Mutating a Minibinder Against an Alphaproteobacterial Calpastatin

Our target is a protein from Alphaproteobacteria annotated as calpastatin, and what we have here may be just one domain of it. Its binding site is part helix and part loop, taking in a long stretch near the amino terminus and several segments further along the chain.

Here is the target: MPPAGIFFGQKKTGALPSWPLLAENIPGSPRLARAEQRPNGPEGIMAELQEFVQAQDRHWPQILAELRDGRKATHWIWYVFPQLDSLGRSQMARHFGLTGRDEAADYLAHPVLGPRLRDATELLLRHEDTAPEDILGPVDALKVRSCMTLFEAVPGAPGCFREVLNLLYAGQRCPVTREALT

And here is our starting design, a three-helix minibinder of 74 residues: MDEKIRKLVKEYDEEFEHIYRRNPGIEPFEIGKAVFIDVMGFVDELPEEERKRIAAALKEEAKRLVAEYRRREQ

Co-folded model of the target and the binder:
Amino acid sequence: MPPAGIFFGQKKTGALPSWPLLAENIPGSPRLARAEQRPNGPEGIMAELQEFVQAQDRHWPQILAELRDGRKATHWIWYVFPQLDSLGRSQMARHFGLTGRDEAADYLAHPVLGPRLRDATELLLRHEDTAPEDILGPVDALKVRSCMTLFEAVPGAPGCFREVLNLLYAGQRCPVTREALT
Amino acid sequence: MDEKIRKLVKEYDEEFEHIYRRNPGIEPFEIGKAVFIDVMGFVDELPEEERKRIAAALKEEAKRLVAEYRRREQ
Repeated sequence: MPPAGIFFGQKKTGALPSWPLLAENIPGSPRLARAEQRPNGPEGIMAELQEFVQAQDRHWPQILAELRDGRKATHWIWYVFPQLDSLGRSQMARHFGLTGRDEAADYLAHPVLGPRLRDATELLLRHEDTAPEDILGPVDALKVRSCMTLFEAVPGAPGCFREVLNLLYAGQRCPVTREALT
Repeated sequence: MDEKIRKLVKEYDEEFEHIYRRNPGIEPFEIGKAVFIDVMGFVDELPEEERKRIAAALKEEAKRLVAEYRRREQ
């Protein structure tokens, strides 16, 4: 059952809506708490990119199916569409953040991550007639806008990132991301 | 309250406030739902009974925050 879909029922009044009590619908996230993180080693960026691959590998077919359907039902946004780490405040939100344009370029050059990001982005474009909030929910739609704003700024980036911004977000970039990249 | 749970509630509160401040117009319930789901994904490898206790604590904190932030919008 998609977590976001459970809460479309009702109620804006007083009582809290029924949230998913069964967090087991959340995809098997990376073992962040268990893999108490090494501080940055000499190849810390490469180790962090491998962690993205591991997180994605657990559920990649399901992630693609949800993107093809135009309805995110399980929770994977933070490691499939990464944004700058400075956009999050909590440790969990920053863990899969990227440090800047150089790391985004390394991500795009990665033989697994680059093609996967392109594929996921192209699947979003198949739903250009659907508001991104209806595909992803309002919070995750902003994370994807931030992600696309970051990756379109990588020299030589594929055009699909800019196309998502133009077609699904009415050309609106993430201003915090743009400012951070100056 | 368990020290681990206290830390996760702190993570929840910090991210909730951060998203709210940067995104005026997103209804507080939507923020609370998204952050709850993120935290529960972050702890998905913990034993089931521990995850249930965390979820209960976050659900109570979510009630408090959503009510508070809705009041701020008035």

Every structure and effect I describe is a model's prediction, plausible but unverified by experiment.

Let's get our bearings. The binder's first helix lies along the target's segment from Leu87 to Met92. The loop that follows meets the target's Pro138, Val139 and Leu142. The second helix and the next loop run from the target's Trp19 past Trp78 and Lys143 to Arg31, and the third helix reaches Trp19 and Glu24. A script picks the mutations and makes them on the best design so far, which I'll call the template. Each variant is compared with that template.

1. We begin with two mutations in the binder's first helix, glutamate 11 to aspartate and arginine 22 to glutamine. Under this pair, the predicted affinity hardly moves. Glu11 rests against the target's Ser90 and hydrogen-bonds to the backbone of Gln91 and Met92. Aspartate, one carbon shorter, keeps the Ser90 contact but gives up those bonds. Arg22 only grazes the target's Ser86, Leu87 and Val176, and glutamine grazes Val176 alone. The binder also shifts, and its Phe36 leaves the target's Pro20. The lost bonds may be worth little here, though two mutations can mask each other. We keep the starting design.

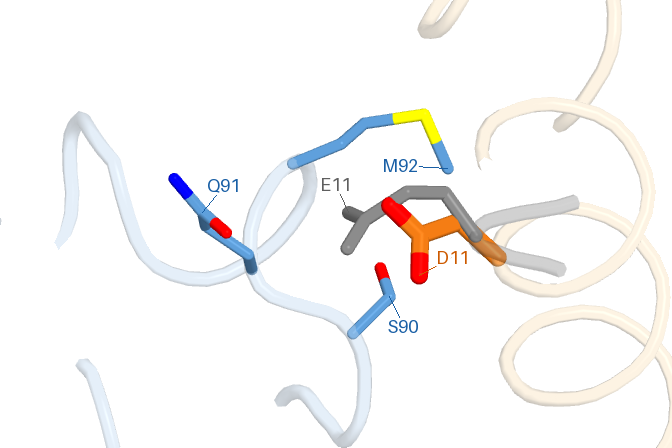
Glutamate 11 to aspartate, with the old side chain in gray, the new one in orange, and the target's Ser90, Gln91 and Met92 in blue. In every panel, a dashed line is a polar contact in that particular model; a bond that most other predictions lack is treated as absent in the text.

2. Next, in the second helix, we take alanine 34 to arginine. This variant is predicted to associate far less readily than the template. Ala34 sits against the target's Val139, a small nonpolar side chain on a nonpolar surface. With arginine, the model cannot place the binder reliably, so there are no new contacts to inspect. My inference is that a long, charged side chain has no room at such close quarters. The template stays.

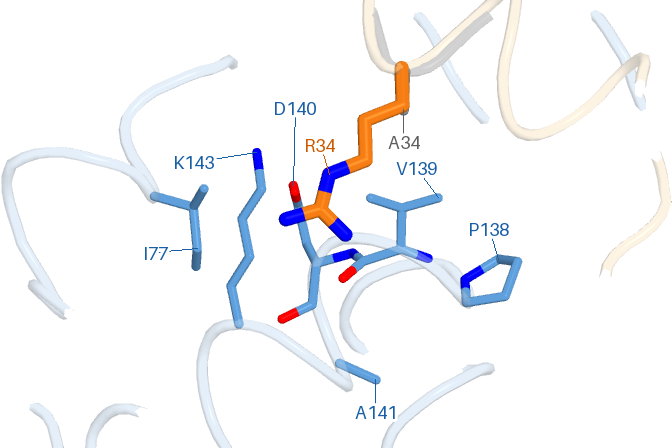
Alanine 34 to arginine, overlaid on the earlier pose, near the target's Pro138, Val139, Asp140 and Lys143.

3. Further along that helix, we change valine 39 to proline. All told, the variant is expected to bind much more weakly. Val39 touches the target's Met92, and with proline no dependable complex emerges. Proline lacks the amide hydrogen that a helix uses for its backbone bonds, so it probably distorts this helix, right beside the binder's Asp38 and its salt bridge to the target's Lys143. We set it aside.

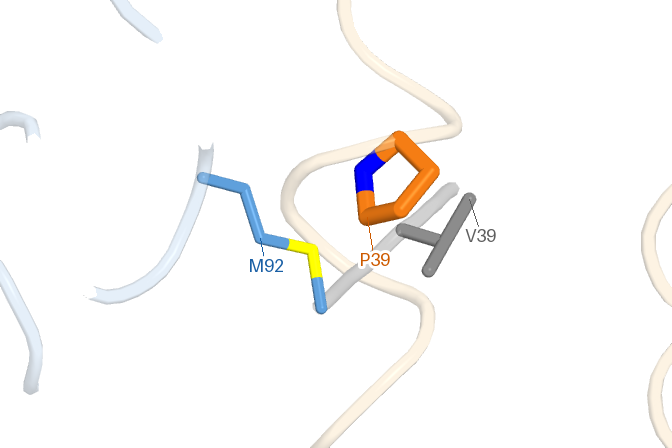
Valine 39 to proline, overlaid on the earlier pose, with the target's Met92.

4. Back in the first helix, we try glutamate 15 to phenylalanine. In the model, this change seems to hurt badly. Glu15 hydrogen-bonds to the backbone of the target's Arg89 and Ser90 and to the Ser90 side chain, while leaning on Ser90 and Met92. The phenylalanine variant has no trustworthy bound arrangement. A carboxylate is well suited to a loop presenting backbone amides and a hydroxyl, and a phenyl ring would presumably leave those groups without a partner. Glutamate remains.

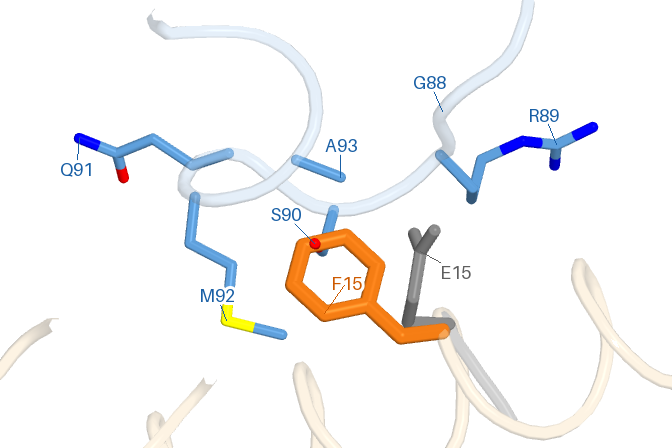
Glutamate 15 to phenylalanine, overlaid on the earlier pose, beside the target's loop and helix from Gly88 to Ala93.

5. One turn along, we take histidine 18 to arginine. Predicted binding under this mutation is severely impaired. His18 lies over the target's Leu87, Gly88 and Arg89 and hydrogen-bonds to the Leu87 backbone. With arginine, the model again fails to settle on a complex. We have swapped a compact ring for a flexible, positive chain next to the target's own Arg89, so both shape and charge may be at fault. The template is unchanged.

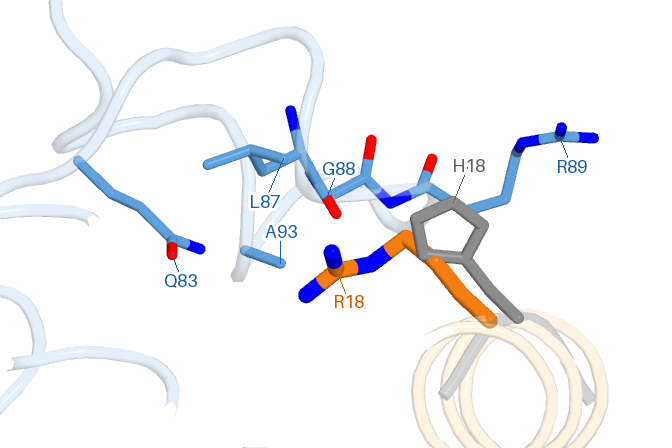
Histidine 18 to arginine, overlaid on the earlier pose, near the target's Leu87, Gly88 and Arg89.

6. Now to the loop after the second helix, and glutamate 45 to threonine. Under this mutation, the computed affinity rises sharply. Glu45 lies against the target's Arg31 and forms a salt bridge with it, whereas threonine keeps only the packing. The binder repositions, and new contacts appear: its Glu15 with the target's Gly88, its Phe42 with His95, and its Arg51 with Leu22. An exposed salt bridge often earns little, since water competes for both charges, and the shorter, neutral side chain may let the whole binder seat better. This variant becomes the template.

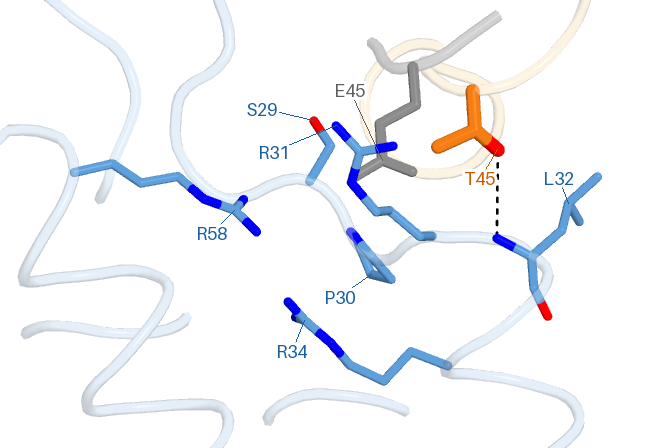
Glutamate 45 to threonine, with the target's Ser29, Pro30, Arg31 and Leu32.

7. On that template, we change histidine 18 to phenylalanine. The variant is predicted to associate more readily. At this stage, His18 hydrogen-bonds to the backbone of the target's Leu87 but packs only against Arg89. Phenylalanine gives up the bond and covers Leu87, Gly88 and Arg89. The binder moves, its Glu15 parting from the target's Arg89 and its Arg51 from Leu22. Glycine leaves the backbone exposed to a flat ring, and arginine can stack against one, so I infer that this spot values an aromatic face over the hydrogen bond. We carry Phe18 forward with Thr45.

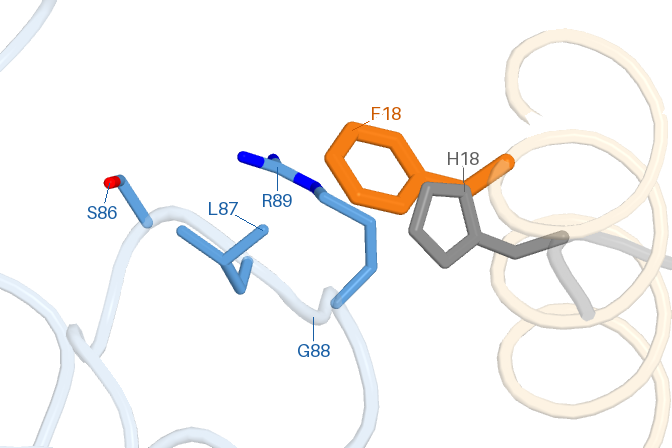
Histidine 18 to phenylalanine, beside the target's Ser86, Leu87, Gly88 and Arg89.

8. At the end of the second helix, we make the reverse swap, phenylalanine 42 to histidine. All told, this variant is modelled as binding more weakly. Phe42 rests on the target's Gln91 and Met92. Histidine, in a shifted complex, retains both and adds a hydrogen bond to Gln91. Why doesn't that pay? Probably because methionine prefers the larger, greasier ring, and a polar ring must shed water to sit there. We keep phenylalanine.

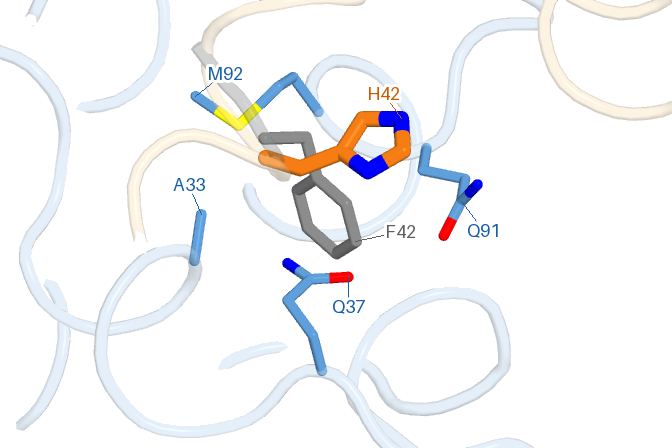
Phenylalanine 42 to histidine, with the old binder overlaid on the new pose, near the target's Gln91 and Met92.

9. In the third helix, we take alanine 55 to leucine. The change seems to hurt predicted binding a great deal. Neither side chain makes a lasting contact with the target, yet the binder shifts, and its Asp38 loses a hydrogen bond to the target's Ser90. Local contacts don't explain this. Perhaps the extra bulk disturbs how the binder's helices fit together. The template stands.

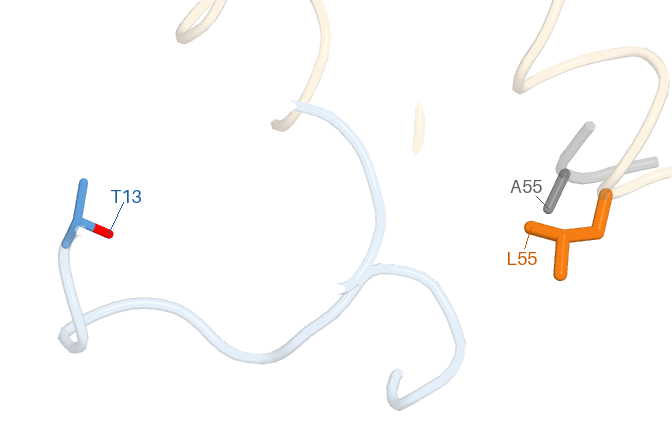
Alanine 55 to leucine, with the target's Thr13.

10. In the loop between the first two helices, we try isoleucine 26 to valine. Binding is predicted to be heavily impaired. The binder's Ile26 nestles against the target's Pro138 and Leu142, and with valine the model finds no convincing placement. The difference is a single carbon, which suggests that this hydrophobic patch needs isoleucine's full reach, although without a reliable structure that is a guess. Isoleucine stays.

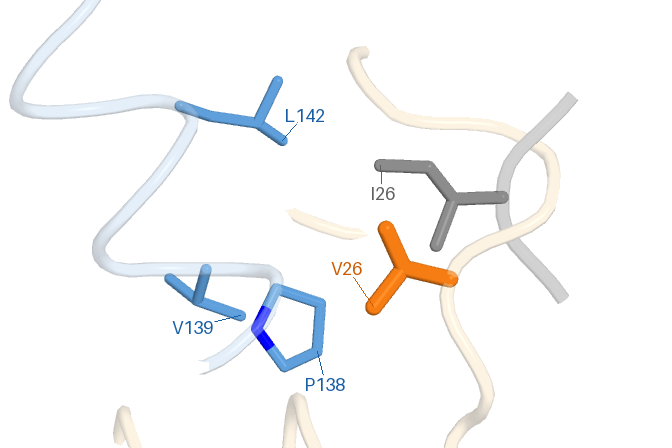
Isoleucine 26 to valine, with the target's Pro138, Val139 and Leu142.

11. We return to the third helix with alanine 55 to valine. Under this mutation, the expected affinity falls steeply. Valine reaches the target's Leu22, which alanine does not steadily touch in this template, and the binder's Glu15 regains the target's Arg89. But just as with leucine, the bond from the binder's Asp38 to the target's Ser90 disappears. Both larger side chains share that loss, hinting that bulk here unsettles a distant part of the interface. We keep alanine.

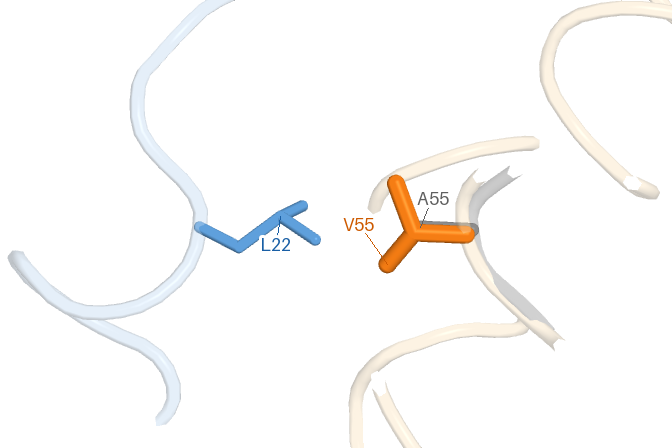
Alanine 55 to valine, with the old binder overlaid on the new pose, beside the target's Leu22.

12. Now we combine phenylalanine 42 to histidine with threonine 45 to arginine. This variant is predicted to associate much less readily than the template. The binder shifts, and His42 keeps the target's Gln91 and Met92 and adds Pro30, this time without a hydrogen bond. Thr45, which in this template lies against the target's Ser29, gives way to an arginine close to the target's Arg58. Histidine alone cost less on the same template, so arginine likely adds to the damage, plausibly through repulsion between like charges. Neither mutation is kept.

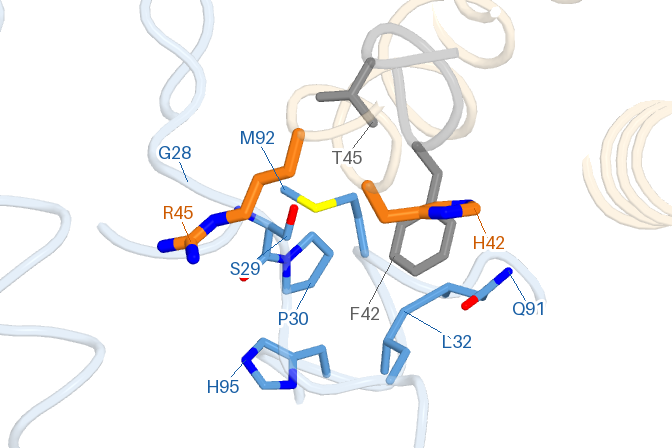
Phenylalanine 42 to histidine and threonine 45 to arginine, near the target's Ser29, Pro30, Gln91 and Met92.

13. Here we pair phenylalanine 18 to alanine with lysine 59 to glycine, in the third helix. All told, the variant is computed to bind far more weakly. Ala18 holds on to the target's Arg89 but loses Leu87 and Gly88. Lys59 has no persistent target contact, and glycine just brushes Trp19. As the binder moves, its Glu11 loses a hydrogen bond to the target's Gln91, and its Glu15 trades Gly88 and Ser90 for Ala93, while its Val39 and Met40 pick up Met92 and Ala23. Removing the ring is a likely cause, but glycine also destabilizes helices, and we cannot separate the two. The template holds.

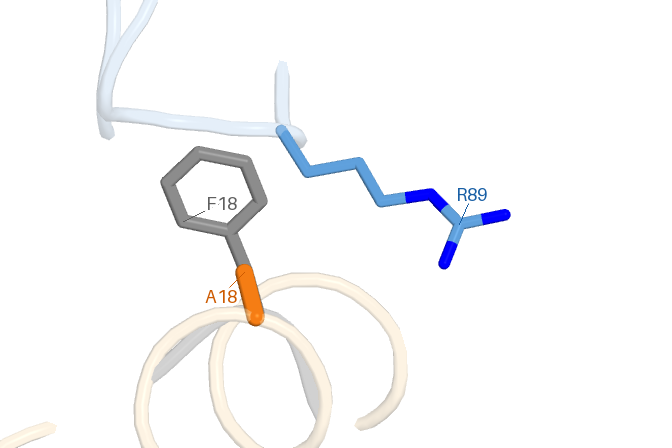
Phenylalanine 18 to alanine, with the old binder overlaid on the new pose, beside the target's Arg89.

14. Next come glycine 41 to isoleucine, in the second helix, and valine 66 to isoleucine, in the third. In the model, this pair seems to help. Gly41 only skims the target's Leu22, Ile26 and Met92, whereas isoleucine fits against Ile26, Ser29, Pro30, Trp78 and Met92. Val66 makes no consistent contact, and Ile66 merely grazes the target's Trp19. The binder adjusts: its Phe42 gains the target's Leu32, its Asp44 touches and hydrogen-bonds to Ser29, and its Ile37 leaves Trp78. The contacts suggest that Ile41 fills a largely hydrophobic hollow, but neither mutation is tested alone, so the credit belongs to the pair. Both join the template.

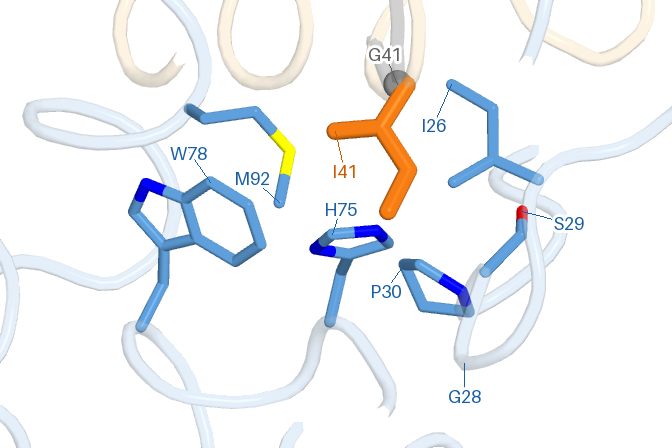
Glycine 41 to isoleucine, with the old binder overlaid on the new pose, among the target's Ile26, Ser29, Pro30, Trp78 and Met92.

15. We then try phenylalanine 18 to methionine together with glutamate 30 to arginine, in the second helix. Modelled binding is greatly impaired. Met18 touches the target's Leu87, Gly88 and Arg89 just as phenylalanine does, and Arg30 lies on Pro138 just as glutamate does, so those contacts offer no explanation. The binder does shift. Its Glu14 and Arg22 gain the target's Arg89 and Val176, but its Glu11 loses Ser90 and a bond to the Gln91 backbone, and its Asp44 loses packing against Ser29. A flexible chain may replace a ring poorly, or the charge reversal may be responsible. We retain the template.

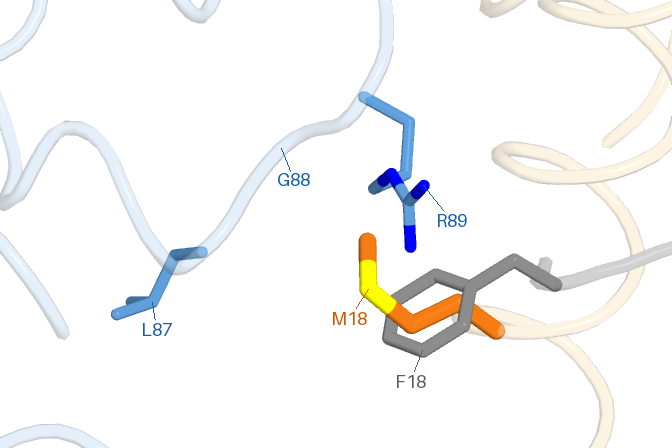
Phenylalanine 18 to methionine, with the old binder overlaid on the new pose, beside the target's Leu87, Gly88 and Arg89.

That leaves variant 14 as the best overall. It carries histidine 18 to phenylalanine, glycine 41 to isoleucine, glutamate 45 to threonine and valine 66 to isoleucine. It is predicted to bind far better than the starting design, and the model is confident about its interface.

Here is its sequence: MDEKIRKLVKEYDEEFEFIYRRNPGIEPFEIGKAVFIDVMIFVDTLPEEERKRIAAALKEEAKRLIAEYRRREQ

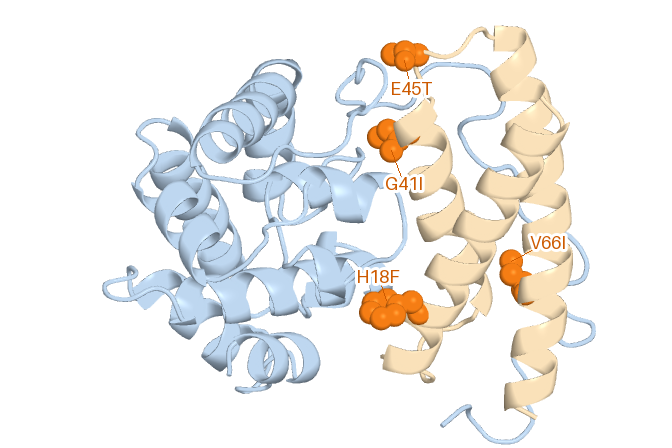
The whole final complex, with the target in pale blue, the binder in pale orange, and side chains that differ from the start as orange spheres.

So what does this target want? On the binder's first helix, the predictions favor a glutamate at 15 to hydrogen-bond with the target's Arg89 and Ser90 backbone, and a phenylalanine at 18 to lie across Leu87, Gly88 and Arg89. Glu11 also bonds nearby, but tolerates shortening in the one paired test.

They favor closely fitted nonpolar side chains at binder positions 26 and 34: isoleucine on the target's Pro138 and Leu142, and alanine against Val139. Around the target's Met92, they favor phenylalanine at 42 and, on the evidence of a double mutation, isoleucine at 41. Between these patches, the binder's Asp38, never itself mutated, bonds to the target's Trp78, Ser90 and Lys143. At binder position 45, a short, neutral threonine does best, packing on the target's Arg31 and bonding to the Leu32 backbone.

The predictions argue against arginine at 18, 34 and probably 45, proline within the second helix, trimming Ile26, and enlarging Ala55. And they caution against adding a polar bond for its own sake: at positions 18, 42 and 45, the preferred side chain is the one that forgoes a hydrogen bond or salt bridge made by its rival.